The target was a DUF3768 domain-containing protein from Hyphomicrobiales, possibly a single domain of it: MRTLNDQLRQTGAGGRMVLTAGVAALPANEIGAILLAIADFDAFDGNNDPYDTHDCALLYVGDRQLLWKIDYYDRALMHLSPDASDPAVTIRVMTVMLPEEY

The starting binder was a nanobody, numbered sequentially like the target: EVQLVESGGGLVQPGGSLTLSCAASGFSISNAFMAWYRQAPGKKRELVAGIDADGGPYYMDSVKGRFTISRDNAKNSVYLQMNSLRAEDTAVYYCAAVDYSRDFRLYWGQGTLVTVSS

Every structure and every statement about binding below came from computation, not measurement.

The first mutant changed binder aspartate 103 to serine, at a CDR3 position that only grazed target Met17. Predicted binding was essentially unchanged, and the starting sequence remained the working design. Serine was equally peripheral, suggesting that the charge contributed little.

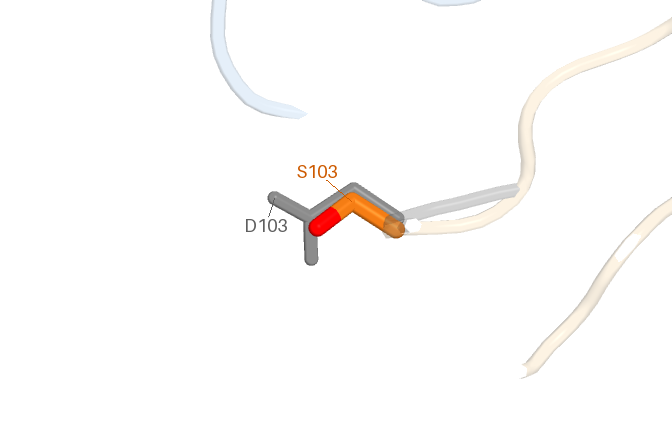
Aspartate 103 to serine, with the old side chain gray and the new one orange; target residues, blue in close-ups, are too distant to appear here. Dashes in these pictures mark polar contacts in a single prediction; the text follows the consensus of the predictions, so the two can differ.

The next mutant combined phenylalanine 104 to isoleucine with leucine 106 to lysine. In CDR3, Phe104 had rested on target Met17, Leu19 and Leu35, while Leu106 touched target Thr11 and Leu36 and shared a backbone hydrogen bond with Thr11. The pair came out far behind in the prediction and was dropped. No reliable pose emerged, although a charged lysine beside a nonpolar surface was a plausible liability.

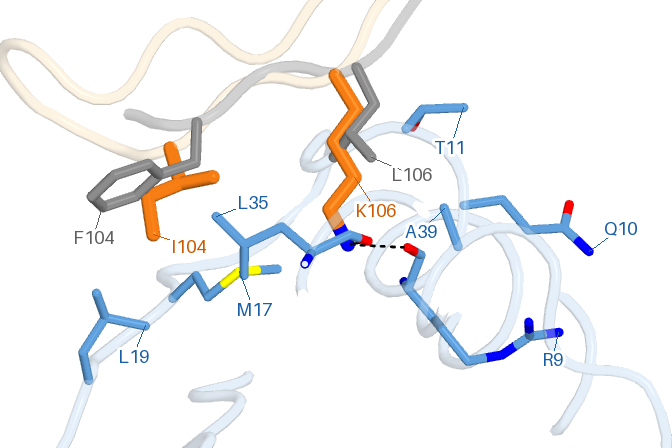
Phenylalanine 104 to isoleucine and leucine 106 to lysine, near target Thr11, Met17, Leu19 and Leu35.

Phenylalanine 33 to valine replaced a CDR1 ring that lay against Asn29, Gly32, Ala33 and Leu36 of a target helix. Predicted binding was greatly reduced. The complex could not be modelled with confidence; valine was probably too short to cover the shallow surface at the glycine and alanine.

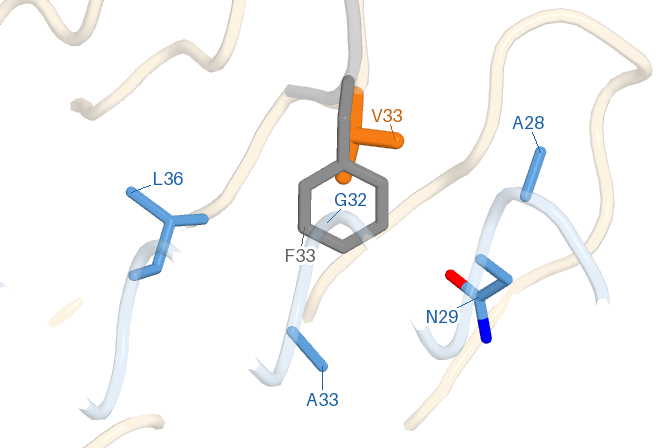
Phenylalanine 33 to valine, with target Asn29, Gly32, Ala33 and Leu36.

In CDR3, arginine 105 to leucine altered the residue lying on target loop residues Gly12 and Ala13. This mutant was predicted to bind more weakly. Its placement was uncertain, but a long polar side chain may suit the loop's backbone better than a branched hydrocarbon.

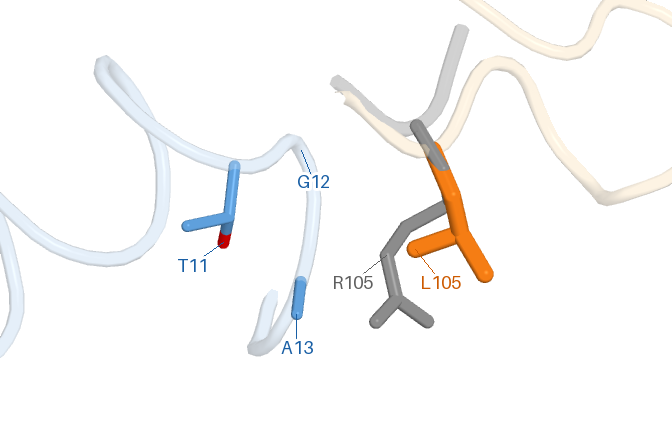
Arginine 105 to leucine, overlaid beside target Thr11, Gly12 and Ala13.

Alanine 97 to methionine enlarged a CDR3 residue in marginal contact with target Leu36. The substitution was predicted to impair binding. No dependable pose was obtained, and so slight an original contact did not explain the loss.

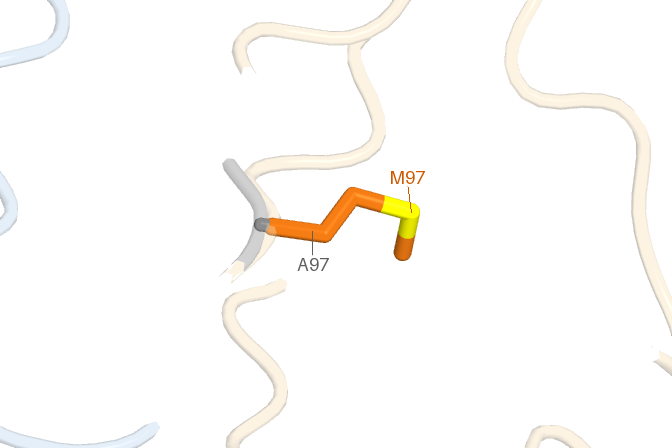
Alanine 97 to methionine in overlay, with no target residue near enough to draw.

In CDR2, tyrosine 58 to isoleucine replaced a ring that only brushed target Asn29. Predicted binding improved, and this mutant became the working design. Ile58 packed against Asn29, the backbone of binder Gly56 gained a hydrogen bond to the same residue, and binder Leu106 reached target Leu35. The smaller side chain may have let CDR2 settle closer to the helix.

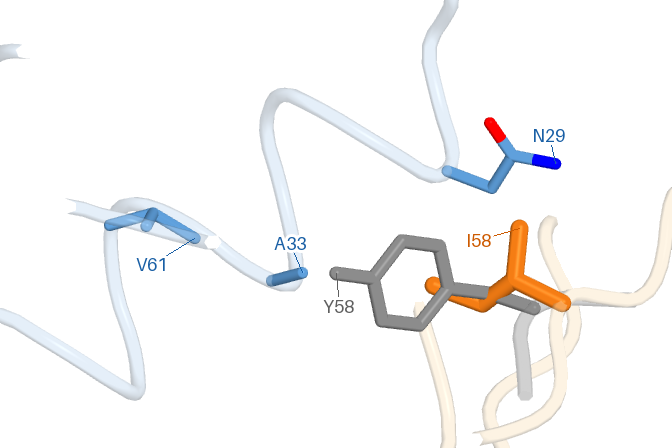
Tyrosine 58 to isoleucine, with target Asn29, Ala33 and Val61.

Phenylalanine 33 to alanine removed the binder ring covering target Asn29, Gly32, Ala33 and Leu36. The mutant fell far behind the working design in the prediction. Like the valine version, it lacked a credible pose, consistent with a need for a broad side chain here.

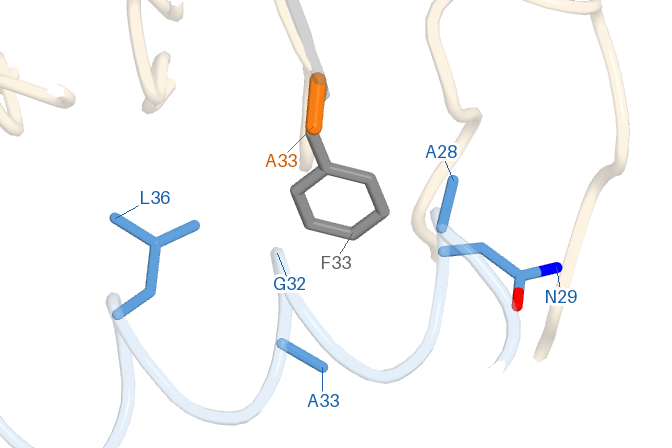
Phenylalanine 33 to alanine, overlaid beside target Asn29, Gly32, Ala33 and Leu36.

Alanine 35 to tryptophan in CDR1 was paired with valine 98 to threonine in CDR3. The alanine had scarcely reached target Leu36, whereas the valine sat against target Gly32, Leu35 and Leu36. Predicted binding dropped sharply. The binder adopted a different pose, with Trp35 on target Ala28, Ile31, Gly32 and Leu35, and Thr98 on target Leu19. The indole may not have fitted the original arrangement, although its effect could not be separated from threonine's.

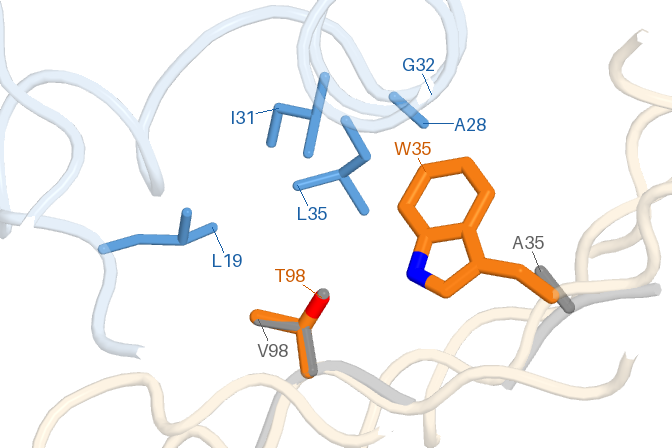
Alanine 35 to tryptophan and valine 98 to threonine, overlaid near target Leu19, Ala28, Ile31, Gly32 and Leu35.

Another mutant joined aspartate 52 to leucine with aspartate 103 to phenylalanine. Asp52, in CDR2, had contacted target Ala28 and Asn29, while Asp103 skimmed target Gly15, Arg16 and Met17. Together they were predicted to weaken binding greatly. Without a trustworthy structure, the loss could not be assigned to either new hydrophobic residue.

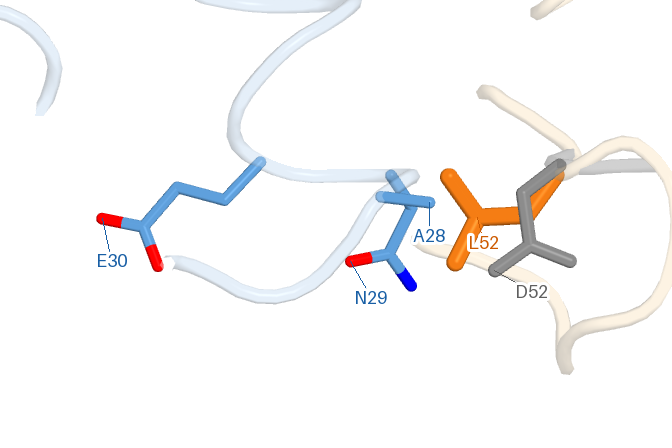
Aspartate 52 to leucine, overlaid beside target Ala28, Asn29 and Glu30.

Aspartate 52 to alanine and arginine 105 to tyrosine changed the binder residues touching target Ala28 and Asn29, and Gly12 and Ala13, respectively. The prediction put this mutant far behind. Its pose was unresolved, and removing either charged side chain could have been responsible.

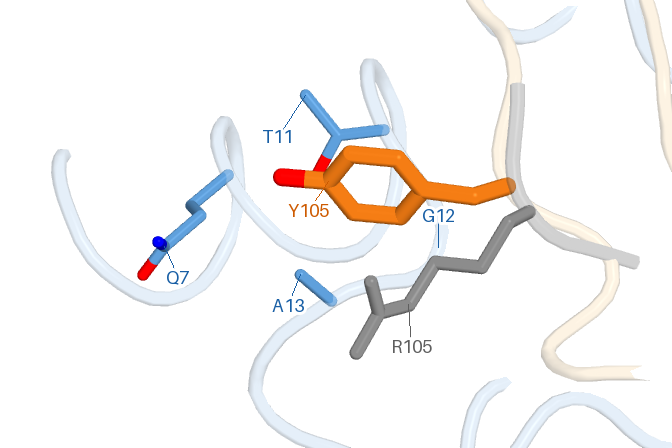
Arginine 105 to tyrosine, overlaid beside target Gln7, Thr11, Gly12 and Ala13.

Leucine 106 to asparagine altered a binder residue that touched target Thr11, Leu35 and Leu36 and bonded to the Thr11 backbone. Predicted binding was reduced. Asn106 retained these interactions except that with Leu35, and binder Trp108 gained contact with target Asp40. Because the backbone bond survived, the cost probably lay in poorer hydrophobic packing.

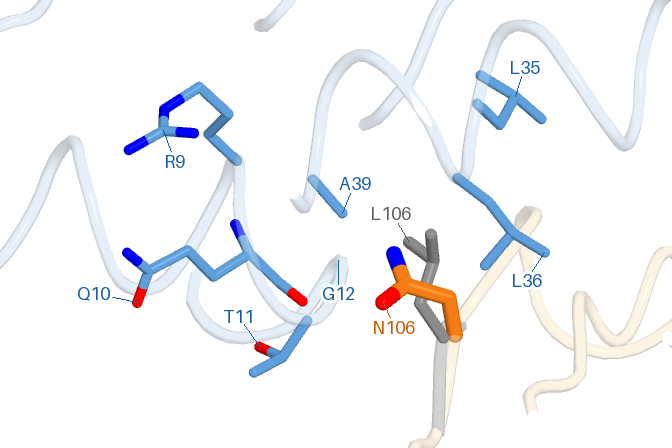
Leucine 106 to asparagine, with target Thr11, Leu35 and Leu36.

Arginine 102 to aspartate was combined with phenylalanine 104 to leucine, both in CDR3. Arg102 had no consistent partner, while Phe104 lay on target Met17, Leu19 and Leu35. The mutant was predicted to bind more tightly, and both substitutions were carried forward. Asp102 also lacked a steady contact, and Leu104 kept only Met17. Elsewhere, hydrogen bonds formed from the binder Pro57 backbone to target Asn29 and from binder Arg105 to the target Gly12 backbone. Binder Leu106 reached Met17, while Tyr100 lost its bond to the backbone of target Ala28. A small reseating of the loops may explain the gain, but neither substitution could be credited alone.

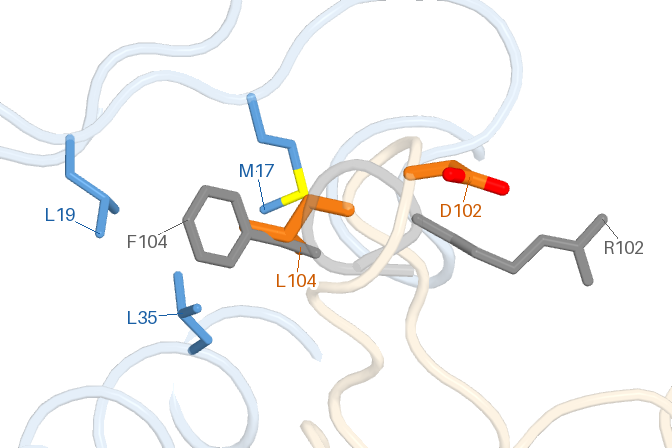
Arginine 102 to aspartate and phenylalanine 104 to leucine, with target Met17, Leu19 and Leu35.

Phenylalanine 33 to tyrosine added a hydroxyl to the binder ring on target Asn29, Gly32, Ala33 and Leu36. The mutant came out about level in the prediction, so phenylalanine stayed. Tyrosine made the same contacts, which, alongside the valine and alanine results, suggested that the aromatic ring was what mattered.

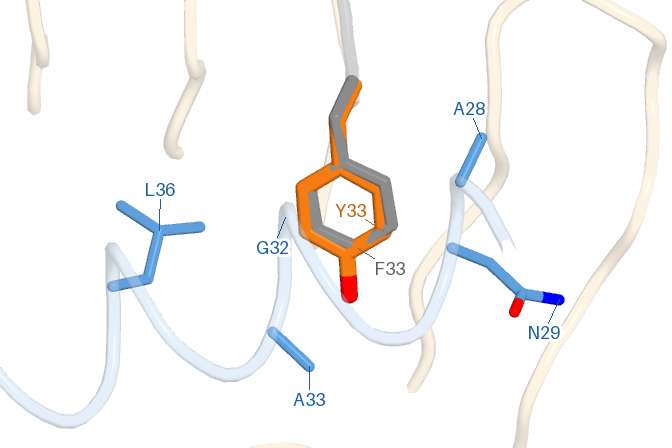
Phenylalanine 33 to tyrosine, with target Asn29, Gly32, Ala33 and Leu36.

Leucine 106 to asparagine was tried again, now that the binder's leucine touched target Met17 as well as Thr11, Leu35 and Leu36. This time predicted binding fell steeply. Asn106 kept the backbone bond but lost Met17 and Leu35. Binder Tyr100 regained its bond to target Ala28, and binder Leu104 reached target Leu19, apparently without compensating. The larger penalty may reflect the leucine's wider hydrophobic role in this background.

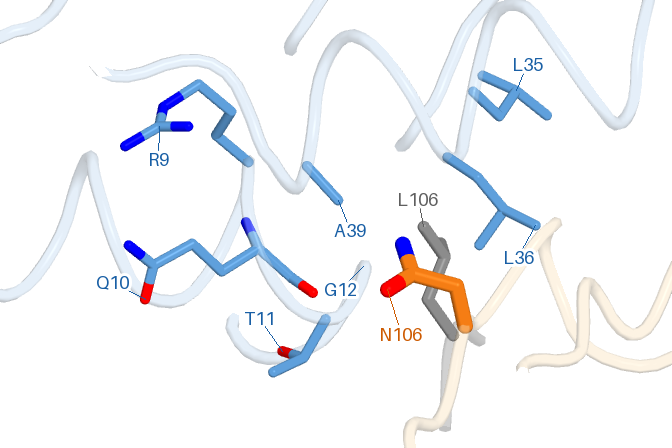
Leucine 106 to asparagine, with target Thr11, Gly12, Leu35 and Leu36.

Alanine 35 to tryptophan was next paired with aspartate 52 to tyrosine. Binder Ala35 had grazed target Leu36, while Asp52 touched target Ala28 and Asn29 and hydrogen-bonded to the latter's backbone. Much weaker binding was predicted. The pose changed, leaving Trp35 on target Ala28, Asn29 and Gly32, and Tyr52 on Ala28. Both Trp35 mutants had thus moved, suggesting crowding, although tryptophan was never tested alone.

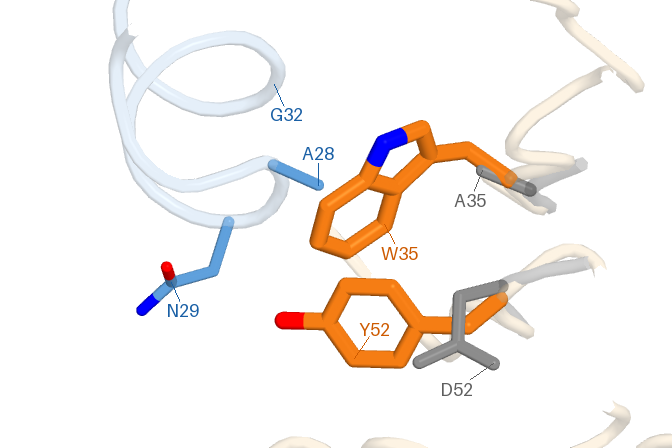
Alanine 35 to tryptophan and aspartate 52 to tyrosine, overlaid near target Ala28, Asn29 and Gly32.

Arginine 105 to serine and leucine 106 to lysine changed adjacent binder residues. The arginine had lain on target Gly12 and Ala13 and the leucine on target Thr11, Met17, Leu35 and Leu36, each also bonding to the target backbone. The pair was predicted to impair binding severely. Ser105 only brushed Thr11, Lys106 lay on target Leu35, Leu36 and Ala39, and both hydrogen bonds disappeared. Binder Trp108 also lost Leu36, suggesting that this whole stretch had loosened.

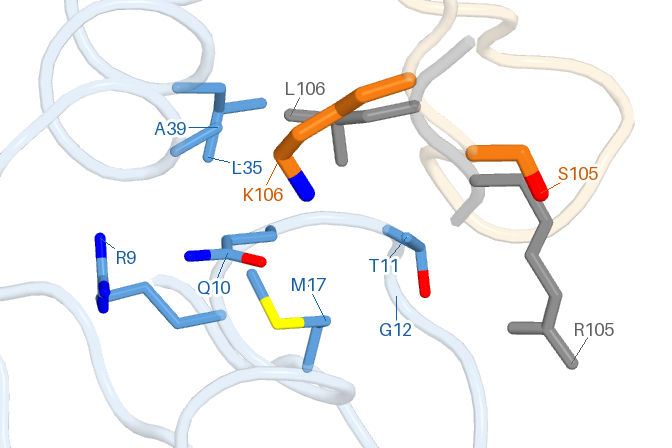
Arginine 105 to serine and leucine 106 to lysine, with target Thr11, Gly12, Met17, Leu35 and Ala39.

Valine 98 to asparagine placed an amide where the binder met target Leu35 and Leu36. The mutant came out far behind in the prediction. It could not be positioned reliably, but burying a polar group against leucines, whose side chains offer no hydrogen bonds, was probably costly.

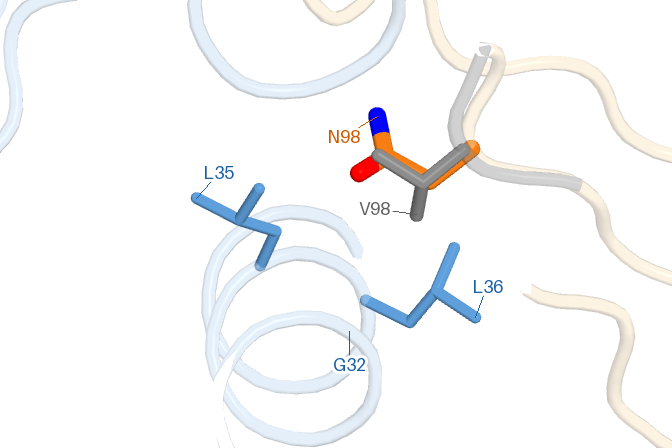
Valine 98 to asparagine, with target Gly32, Leu35 and Leu36.

Leucine 104 to isoleucine moved the branch point of a binder side chain resting on target Met17. Predicted binding improved, and the substitution was kept. Ile104 touched both Met17 and target Leu35, although binder Arg105 lost contact with target Ala13. Since the two residues are isomers, shape was the likely reason. In hindsight, this pointed to Lys106 as the liability in the earlier mutant containing Ile104, though the backgrounds differed.

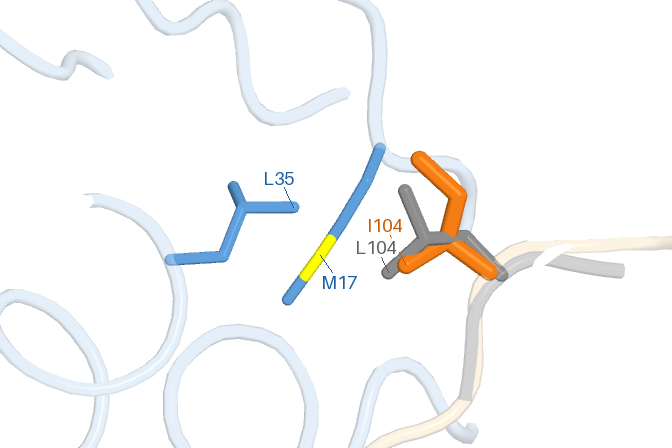
Leucine 104 to isoleucine, with target Met17 and Leu35.

The best design carried tyrosine 58 to isoleucine, arginine 102 to aspartate and, by way of leucine, phenylalanine 104 to isoleucine. It had a confidently modelled interface and was predicted to bind far more tightly than the start. Its sequence was: EVQLVESGGGLVQPGGSLTLSCAASGFSISNAFMAWYRQAPGKKRELVAGIDADGGPIYMDSVKGRFTISRDNAKNSVYLQMNSLRAEDTAVYYCAAVDYSDDIRLYWGQGTLVTVSS

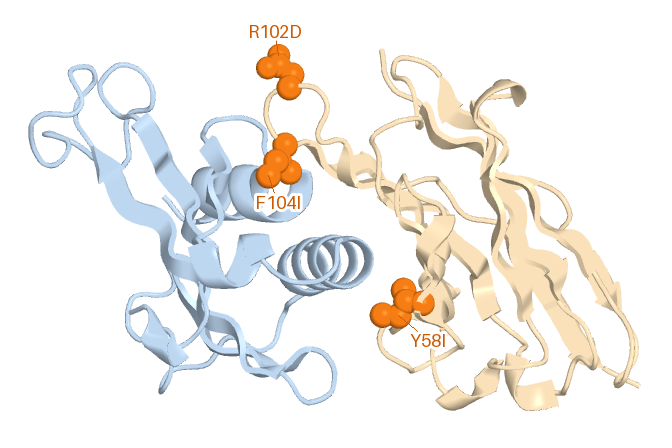
The final complex, with the target pale blue, the binder pale orange and side chains differing from the start as orange spheres.

Overall, the predictions favored nonpolar cover for target Met17, Leu35 and Leu36, supplied by binder Val98, Ile104 and Leu106, and an aromatic ring at binder position 33 over target Gly32 and Ala33. Around this core, they favored isoleucine over tyrosine at position 58, beside target Asn29, and arginine at 105, against the target Gly12 backbone. Binder Asp52 appeared worth retaining, though it was replaced only in double mutants. Framework Lys44 and Arg45 formed salt bridges with target Asp42 and Asp40, respectively, but were never varied. The changes to avoid, according to the predictions, were small side chains at 33, polar or charged ones at 98 and 106, methionine at 97 and, less certainly, bulk at 35.